# Shaping a minibinder against a MoaD/ThiS family protein

The starting design is a helical minibinder of 65 residues that sits against a MoaD/ThiS family protein through its first helix, the loop that follows, and its third helix.

Target: MADVKLPAAFHVLTGGRKKLPVEGDSVREVLVGLDRECPGVLDRLMDKEGSVKRYVNVYRNDSDIRELAGLETTVANDDVIWIVPAVAGGSGA

Starting design: NSKEEIIQVLMDVVRVKPGMSKKEIKEGQRKLKKALYKKYPKKDVDLIVDKFYKNVLKAWRVDNQ

Co-folded model of the target and the binder:
């Protein structure tokens, strides 16, 4: 079970939660599980091609997943997933 | 772990706005690193913040070119 750290920008979708435990063996599975708990989160994170949006950074522990295997990066118990949007009103491209 | 604390700070404070110039984004990076050096090892700050802003500037270039 991964500990997902949620940005304040998602407040409406998360009911004010700043963190949420989510099951998944990959970052992709964790983000899908997160959307099950907080419907609409994937629309904020992913473009229509199924990639993470350009201004959104996702970390597993202290490493950006772009430097790992991207959405297929493995997730173990006690891993921390950080969702870090960089923009106010930025493009979701 | 100081790296994860730095990521938490990025999540809480970084806001790149539409219309910011490349210069303004880089100045924000410099100011953030200067503030973080007061609390965290320079190596960890440089590692986390520089990689974060590299991705921001890459995305900025697509939007502004």
């Amino acid at each position: 079970m991964a500990d997902v750290k949620l940005p304040a920008a998602f407040h409406v979708l998360t009911g004010g939660r700043k963190k949420l435990p989510v099951e998944g063996d990959s970052v992709r599975e964790v983000l899908v599980g997160l959307d099950r708990e907080c419907p609409g989160v994937l629309d904020r994170l992913m473009d229509k091609e199924g990639s993470v949006k350009r201004y959104v950074n996702v970390y597993r522990n202290d490493s950006d997943i772009r430097e790992l295997a991207g959405l297929e990066t493995t997730v173990a118990n006690d891993d921390v997933i950080w969702i870090v949007p960089a923009v106010a009103g930025g493009s979701g491209a | 772990n100081s790296k994860e604390e730095i990521i938490q700070v990025l999540m809480d404070v970084v806001r790149v706005k539409p219309g910011m110039s490349k210069k303004e984004i880089k100045e924000g990076q410099r100011k953030l690193k200067k503030a973080l050096y007061k609390k965290y090892p320079k190596k960890d700050v440089d590692l986390i913040v520089d990689k974060f802003y590299k991705n921001v500037l890459k995305a900025w270039r697509v939007d502004n070119q």

On binder helix 1, E4, I7, Q8 and M11 gather around target W82. In the loop, binder V16 makes backbone-to-backbone hydrogen bonds with target A86 and A88. On helix 3, binder K51 forms a salt bridge with target E67, F52 rests against target N57, V84 and A86, and the far end meets target R54 and Y55.

All structures and binding effects here come from computation rather than measurement. Each variant applies its edits to the working design, the best binder so far.

## M11I and V62W

What happens with isoleucine in helix 1 and tryptophan near the end of helix 3? The modelled interaction gets weaker. Binder I11 keeps methionine's contacts with target P7, W82 and V84 but no longer reaches K5 or L6, while W62 lies against target R54 as valine did. Lost reach may be the cost, though the edits are not separated.

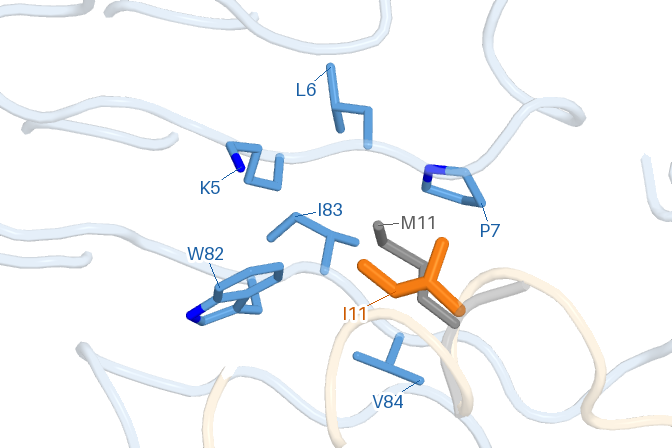
M11I, with the old side chain gray, the new one orange, and target residues including K5, P7 and W82 blue. In every panel, a dashed line is a polar contact in that particular model; the description keeps to bonds found in a majority of the models.

## N55W

Does tryptophan suit position 55 of helix 3? The modelled interaction becomes far weaker. The original asparagine hydrogen-bonds to target D64, whereas the variant cannot be placed reliably on the target. The large double ring may fit this polar patch poorly.

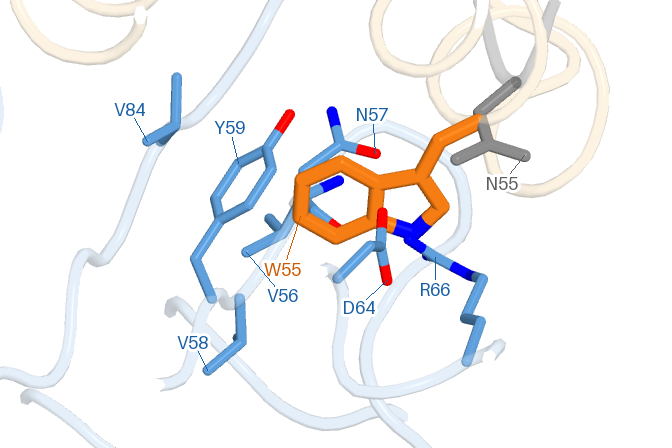
N55W, laid onto the earlier pose, near target N57, D64 and R66.

## R15M and K51N

What comes of removing positive charges from the loop and helix 3? The modelled interaction is about unchanged, and the starting design stays. Binder R15 rested against target A88, while M15 only grazes A86. N51 trades the salt bridge to target E67 for a hydrogen bond and meets D64, and binder V56 gains contact with target A86. Gains and losses may cancel.

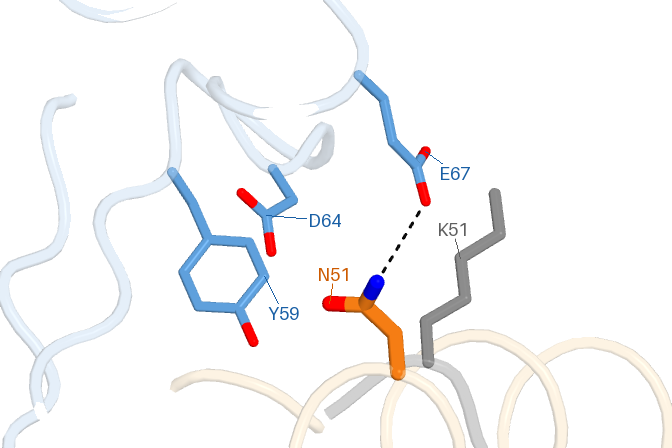
K51N beside target Y59, D64 and E67.

## M11Q and V16I

How does a polar glutamine in helix 1 fare alongside isoleucine in the loop? The modelled interaction gets stronger, and both edits enter the working design. Binder Q11 gives up methionine's packing against target K5, L6 and W82, keeps P7 and V84, and hydrogen-bonds to the backbone of K5 and I83. Its amide can satisfy strand backbone groups in a way methionine cannot. Binder I16 preserves the loop's backbone bonds and adds packing against target A86. Either edit, or both, could supply the gain.

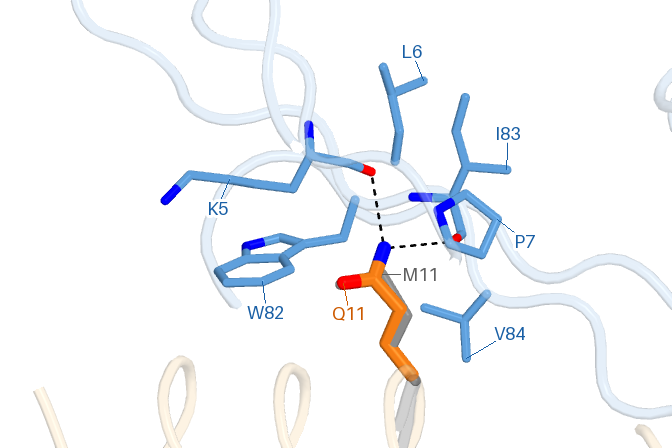
M11Q among target K5, P7, I83 and V84.

## K3Q and F52R

Can the binder take glutamine early in helix 1 and arginine in helix 3? This pair leaves the modelled interaction far weaker. Binder K3 had touched target D62, and F52 had covered target N57, V84 and A86, but now no dependable arrangement emerges. Putting a charge on that largely nonpolar patch is a plausible cause.

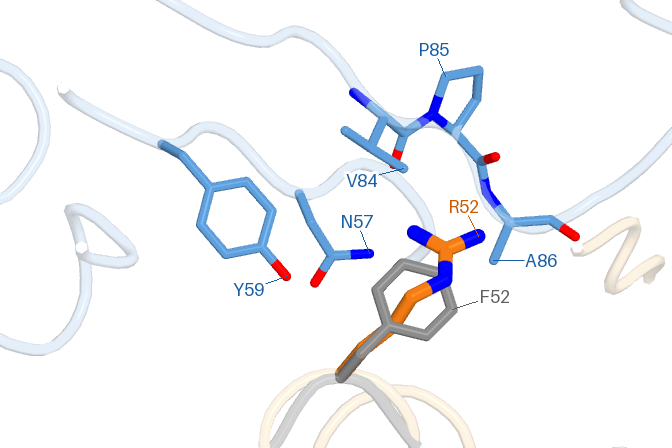
F52R, overlaid on the earlier pose, with target N57, V84 and A86.

## V14F and I16Y

What if the loop carries two aromatic rings? The modelled interaction weakens. Binder F14 meets target A86, which valine only brushed, but Y16 leans on target V87 and loses the backbone bonds to A86 and A88. A hydrogen bond from the backbone of binder W60 to target Y55 also goes. The rings may pull the loop out of register.

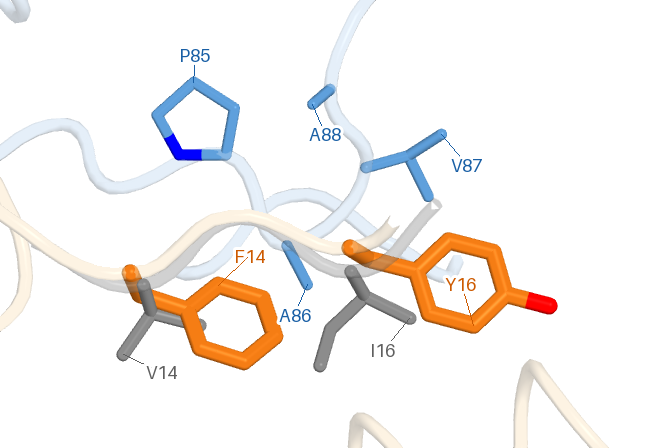
I16Y and V14F along target P85, A86, V87 and A88.

## K3I

Is isoleucine a useful substitute for lysine at the start of helix 1? The result is a weaker modelled interaction. Binder I3 still touches target D62, but the hydrogen bonds from binder E4 to target W82 and binder W60 to target Y55 disappear. A positive side chain probably suits the acidic D62 better.

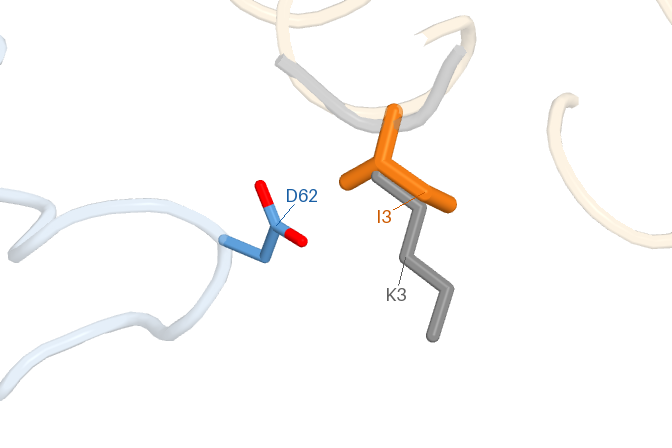
K3I next to target D62.

## I7M

How much does it matter if one hydrophobic residue replaces another at position 7? The modelled interaction gets far weaker. Binder M7 retains target Y59 and W82 but loses D62. Its helix 1 neighbours K3 and E4 also lose target D62, and E4 loses target N61. Isoleucine's compact, branched shape seems to seat this whole end of the helix.

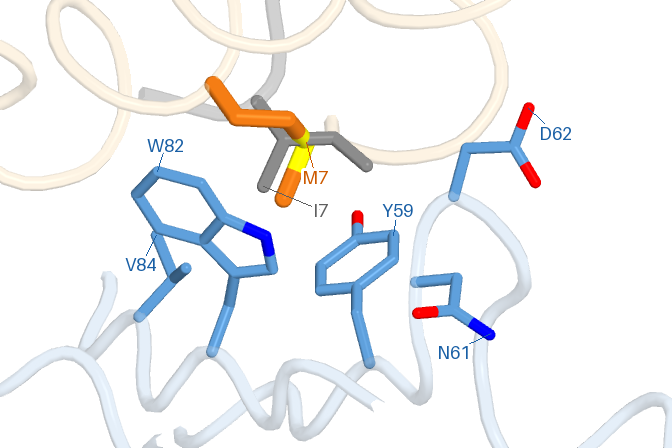
I7M with target Y59, D62 and W82.

## I7L and N55L

What about leucine at both 7 and 55? The modelled interaction is much weaker. Binder L7 loses target D62, as methionine did, and L55 touches target D64 without asparagine's hydrogen bond or its contact with R66. The bonds from binder E4 to target W82 and binder W60 to target Y55 vanish too. Both shape and polarity may be at fault.

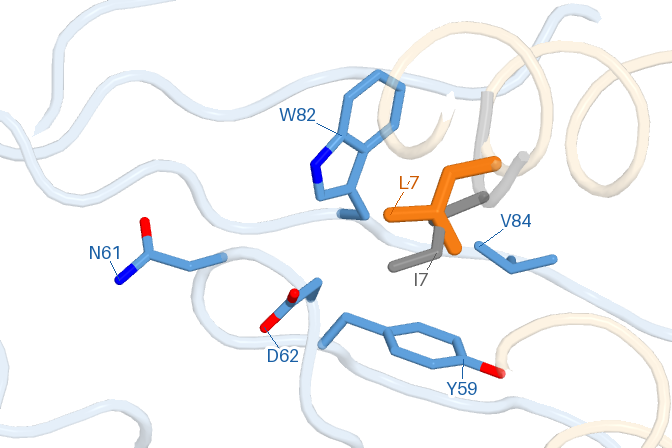
I7L facing target Y59, D62 and W82.

## I7V and Q11Y

Does helix 1 benefit from a smaller residue at 7 and a larger one at 11? The modelled interaction weakens sharply. With no trustworthy placement, there are no new contacts to read. Valine may underfill the space by target Y59 and W82, and tyrosine is unlikely to reproduce glutamine's bonds to the target backbone.

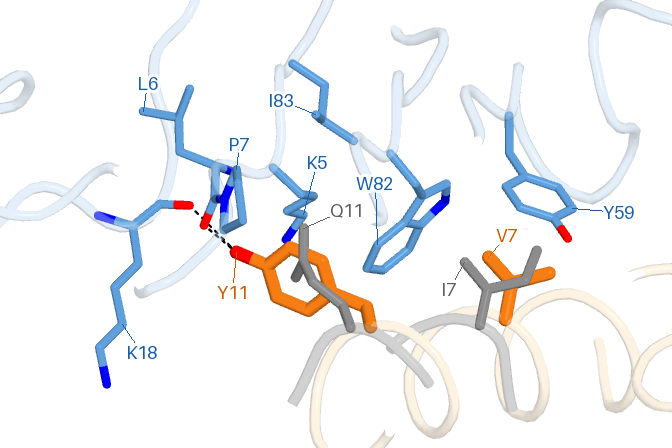
Q11Y and I7V near target K5, Y59, W82 and I83.

## N55Y

How does tyrosine do at binder position 55? It makes the modelled interaction stronger and joins the working design. Asparagine hydrogen-bonded to target D64 and touched R66, whereas tyrosine lies against both and hydrogen-bonds to E67. A single ring with a polar tip appears to offer a fit that the bulkier tryptophan lacks.

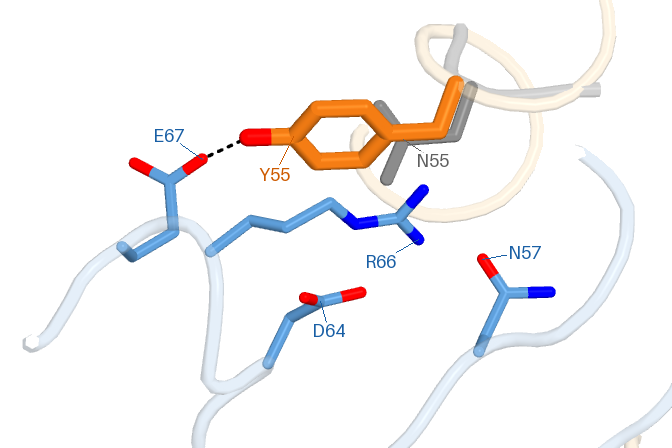
N55Y beside target D64, R66 and E67.

## Q8Y and L10T

What follows from tyrosine and threonine in the middle of helix 1? The modelled interaction turns far weaker. Binder Q8 had rested on target W82, with L10 just skimming target Y59 and V84, and the variant's position is now uncertain. Tyrosine might crowd W82, or threonine might unsettle the helix.

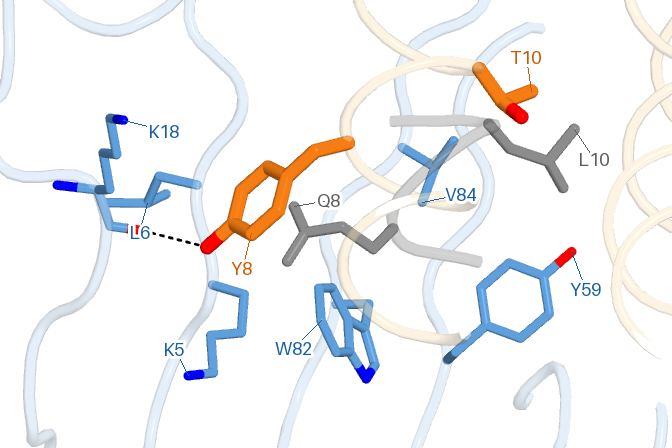
Q8Y and L10T with target Y59, W82 and V84.

## A59H

Is there room for histidine at position 59 of helix 3? A far weaker modelled interaction results. Alanine fits against target R54 and Y55, while histidine keeps only R54. Farther off, binder E4 loses its contact with target D62 and its bond to W82, and binder K51 loses its salt bridge. Extra bulk here may tilt the whole binder.

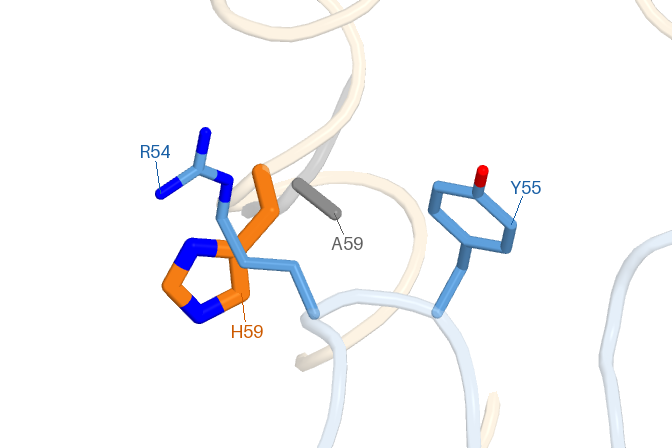
A59H against target R54 and Y55.

## E4L

Can leucine stand in for glutamate in helix 1? The modelled interaction gets weaker. Binder L4 still meets target N61 and D62 but cannot hydrogen-bond to W82. Binder Y55 gains packing against target E67, while K51 loses its salt bridge there. The lost polar links probably outweigh the added packing.

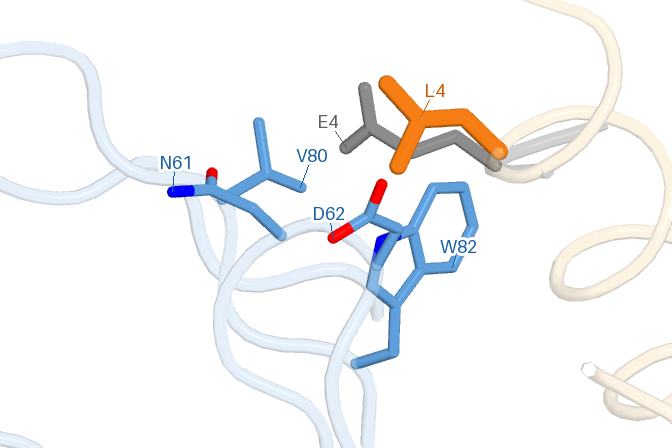
E4L near target N61, D62 and W82.

## Y55F and A59V

What if helix 3 loses a hydroxyl at 55 and gains a little bulk at 59? The modelled interaction is greatly weakened, and no convincing placement remains. Phenylalanine cannot make tyrosine's hydrogen bond to target E67, and valine may crowd target R54 and Y55, where alanine fitted. The pair leaves the blame unresolved.

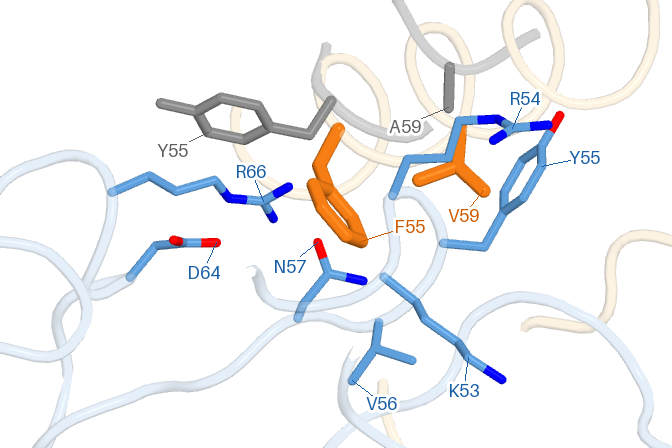
Y55F and A59V, laid onto the earlier pose, with target R54, Y55, D64 and R66.

## Q11R and K51F

How do arginine in helix 1 and phenylalanine in helix 3 fare together? They give a far weaker modelled interaction, with the binder's position left in doubt. The edits remove both the amide that bonded to the backbone of target K5 and I83 and the charge that paired with target E67. Either loss could matter, as could the added bulk.

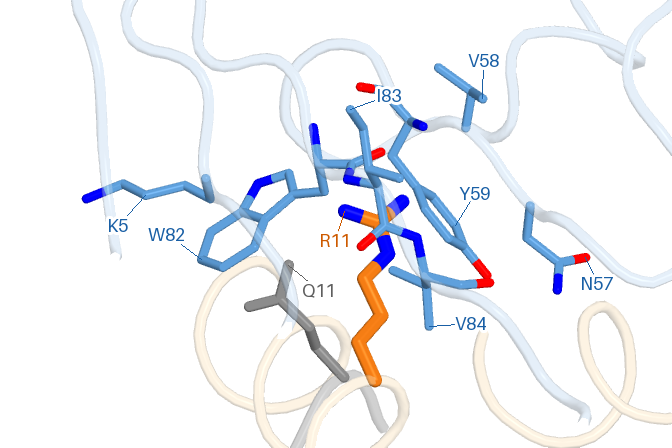
Q11R, superimposed on the earlier pose, near target K5, W82 and I83.

## K54M and V62I

What do methionine and isoleucine bring to helix 3? The modelled interaction strengthens, and the working design takes both. Binder I62 settles against target R54, which valine scarcely reached, so its extra carbon may improve packing along the arginine. Neither lysine nor methionine at binder position 54 holds a consistent target contact, although an indirect contribution through the helix remains possible.

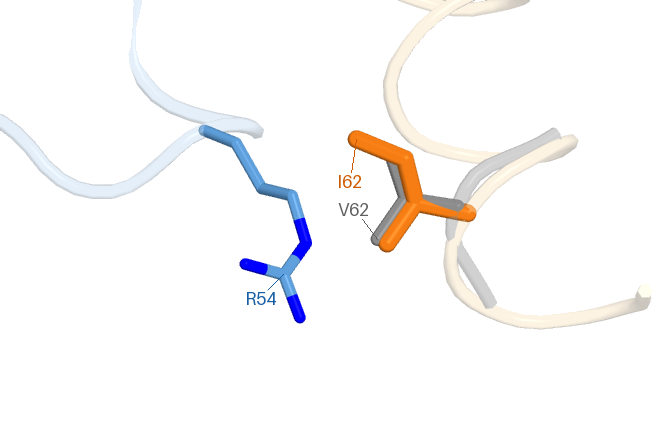
V62I alongside target R54.

## E4K and L10M

What does reversing the charge at position 4 do, together with methionine at 10? The modelled interaction becomes much weaker, and the binder shifts. Binder E4 had met target N61, D62 and W82, and L10 had grazed target Y59 and V84, but neither replacement keeps a steady contact. Packing also goes between binder K51 and target E67, and between binder D63 and target Y55. Losing glutamate's bond to W82 may help dislodge helix 1.

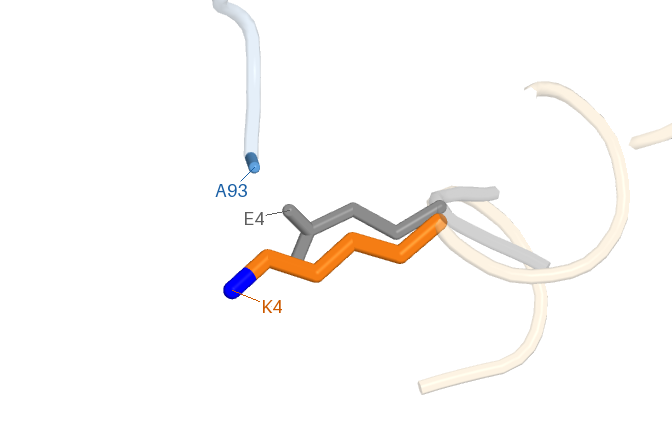
E4K, with the old binder laid onto the new pose and target A93 drawn.

## The final design and what the target wants

The best design carries M11Q, V16I, K54M, N55Y and V62I. Its modelled interaction is far stronger than that of the starting design, and its interface is predicted with confidence.

Final design: NSKEEIIQVLQDVVRIKPGMSKKEIKEGQRKLKKALYKKYPKKDVDLIVDKFYMYVLKAWRIDNQ

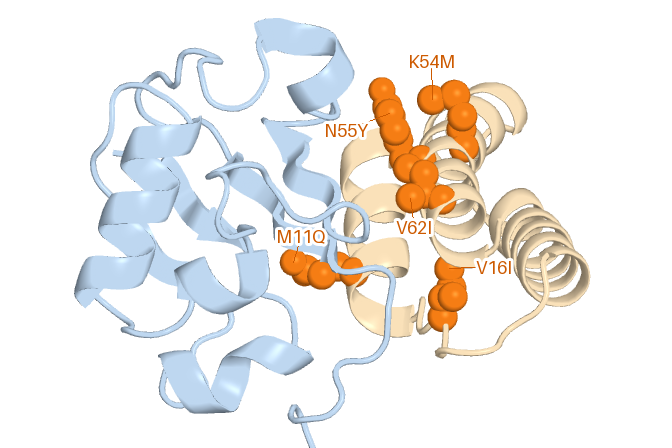
The whole final complex, with the target pale blue, the binder pale orange and side chains that differ from the start as orange spheres.

On helix 1, the predictions favor a precise fit around target Y59, D62 and W82: lysine at 3, a hydrogen-bonding glutamate at 4 and isoleucine at 7, with Q8 retained beside them. They also favor glutamine at 11, which reaches the backbone of target K5 and I83, paired with isoleucine at 16, which adds packing while preserving the loop's backbone bonds to target A86 and A88.

On helix 3, they favor keeping F52 over target V84 and A86, with tyrosine at 55 against target D64, R66 and E67. Binder K51 pairs with target E67, though one variant gives up that salt bridge at little predicted cost. Around target R54 and Y55, the preferred design has a small alanine at 59, a backbone bond from W60, isoleucine at 62, and D63 forming a salt bridge with the arginine and a hydrogen bond with the tyrosine.

Single edits argue against isoleucine at 3, leucine at 4, methionine at 7, tryptophan at 55 and histidine at 59. Paired edits caution, less directly, against a charge at 52, aromatic rings in the loop and bulky replacements at 11. Overall, the predictions favor added packing and hydrogen bonds that leave the existing seating of both helices and the loop intact.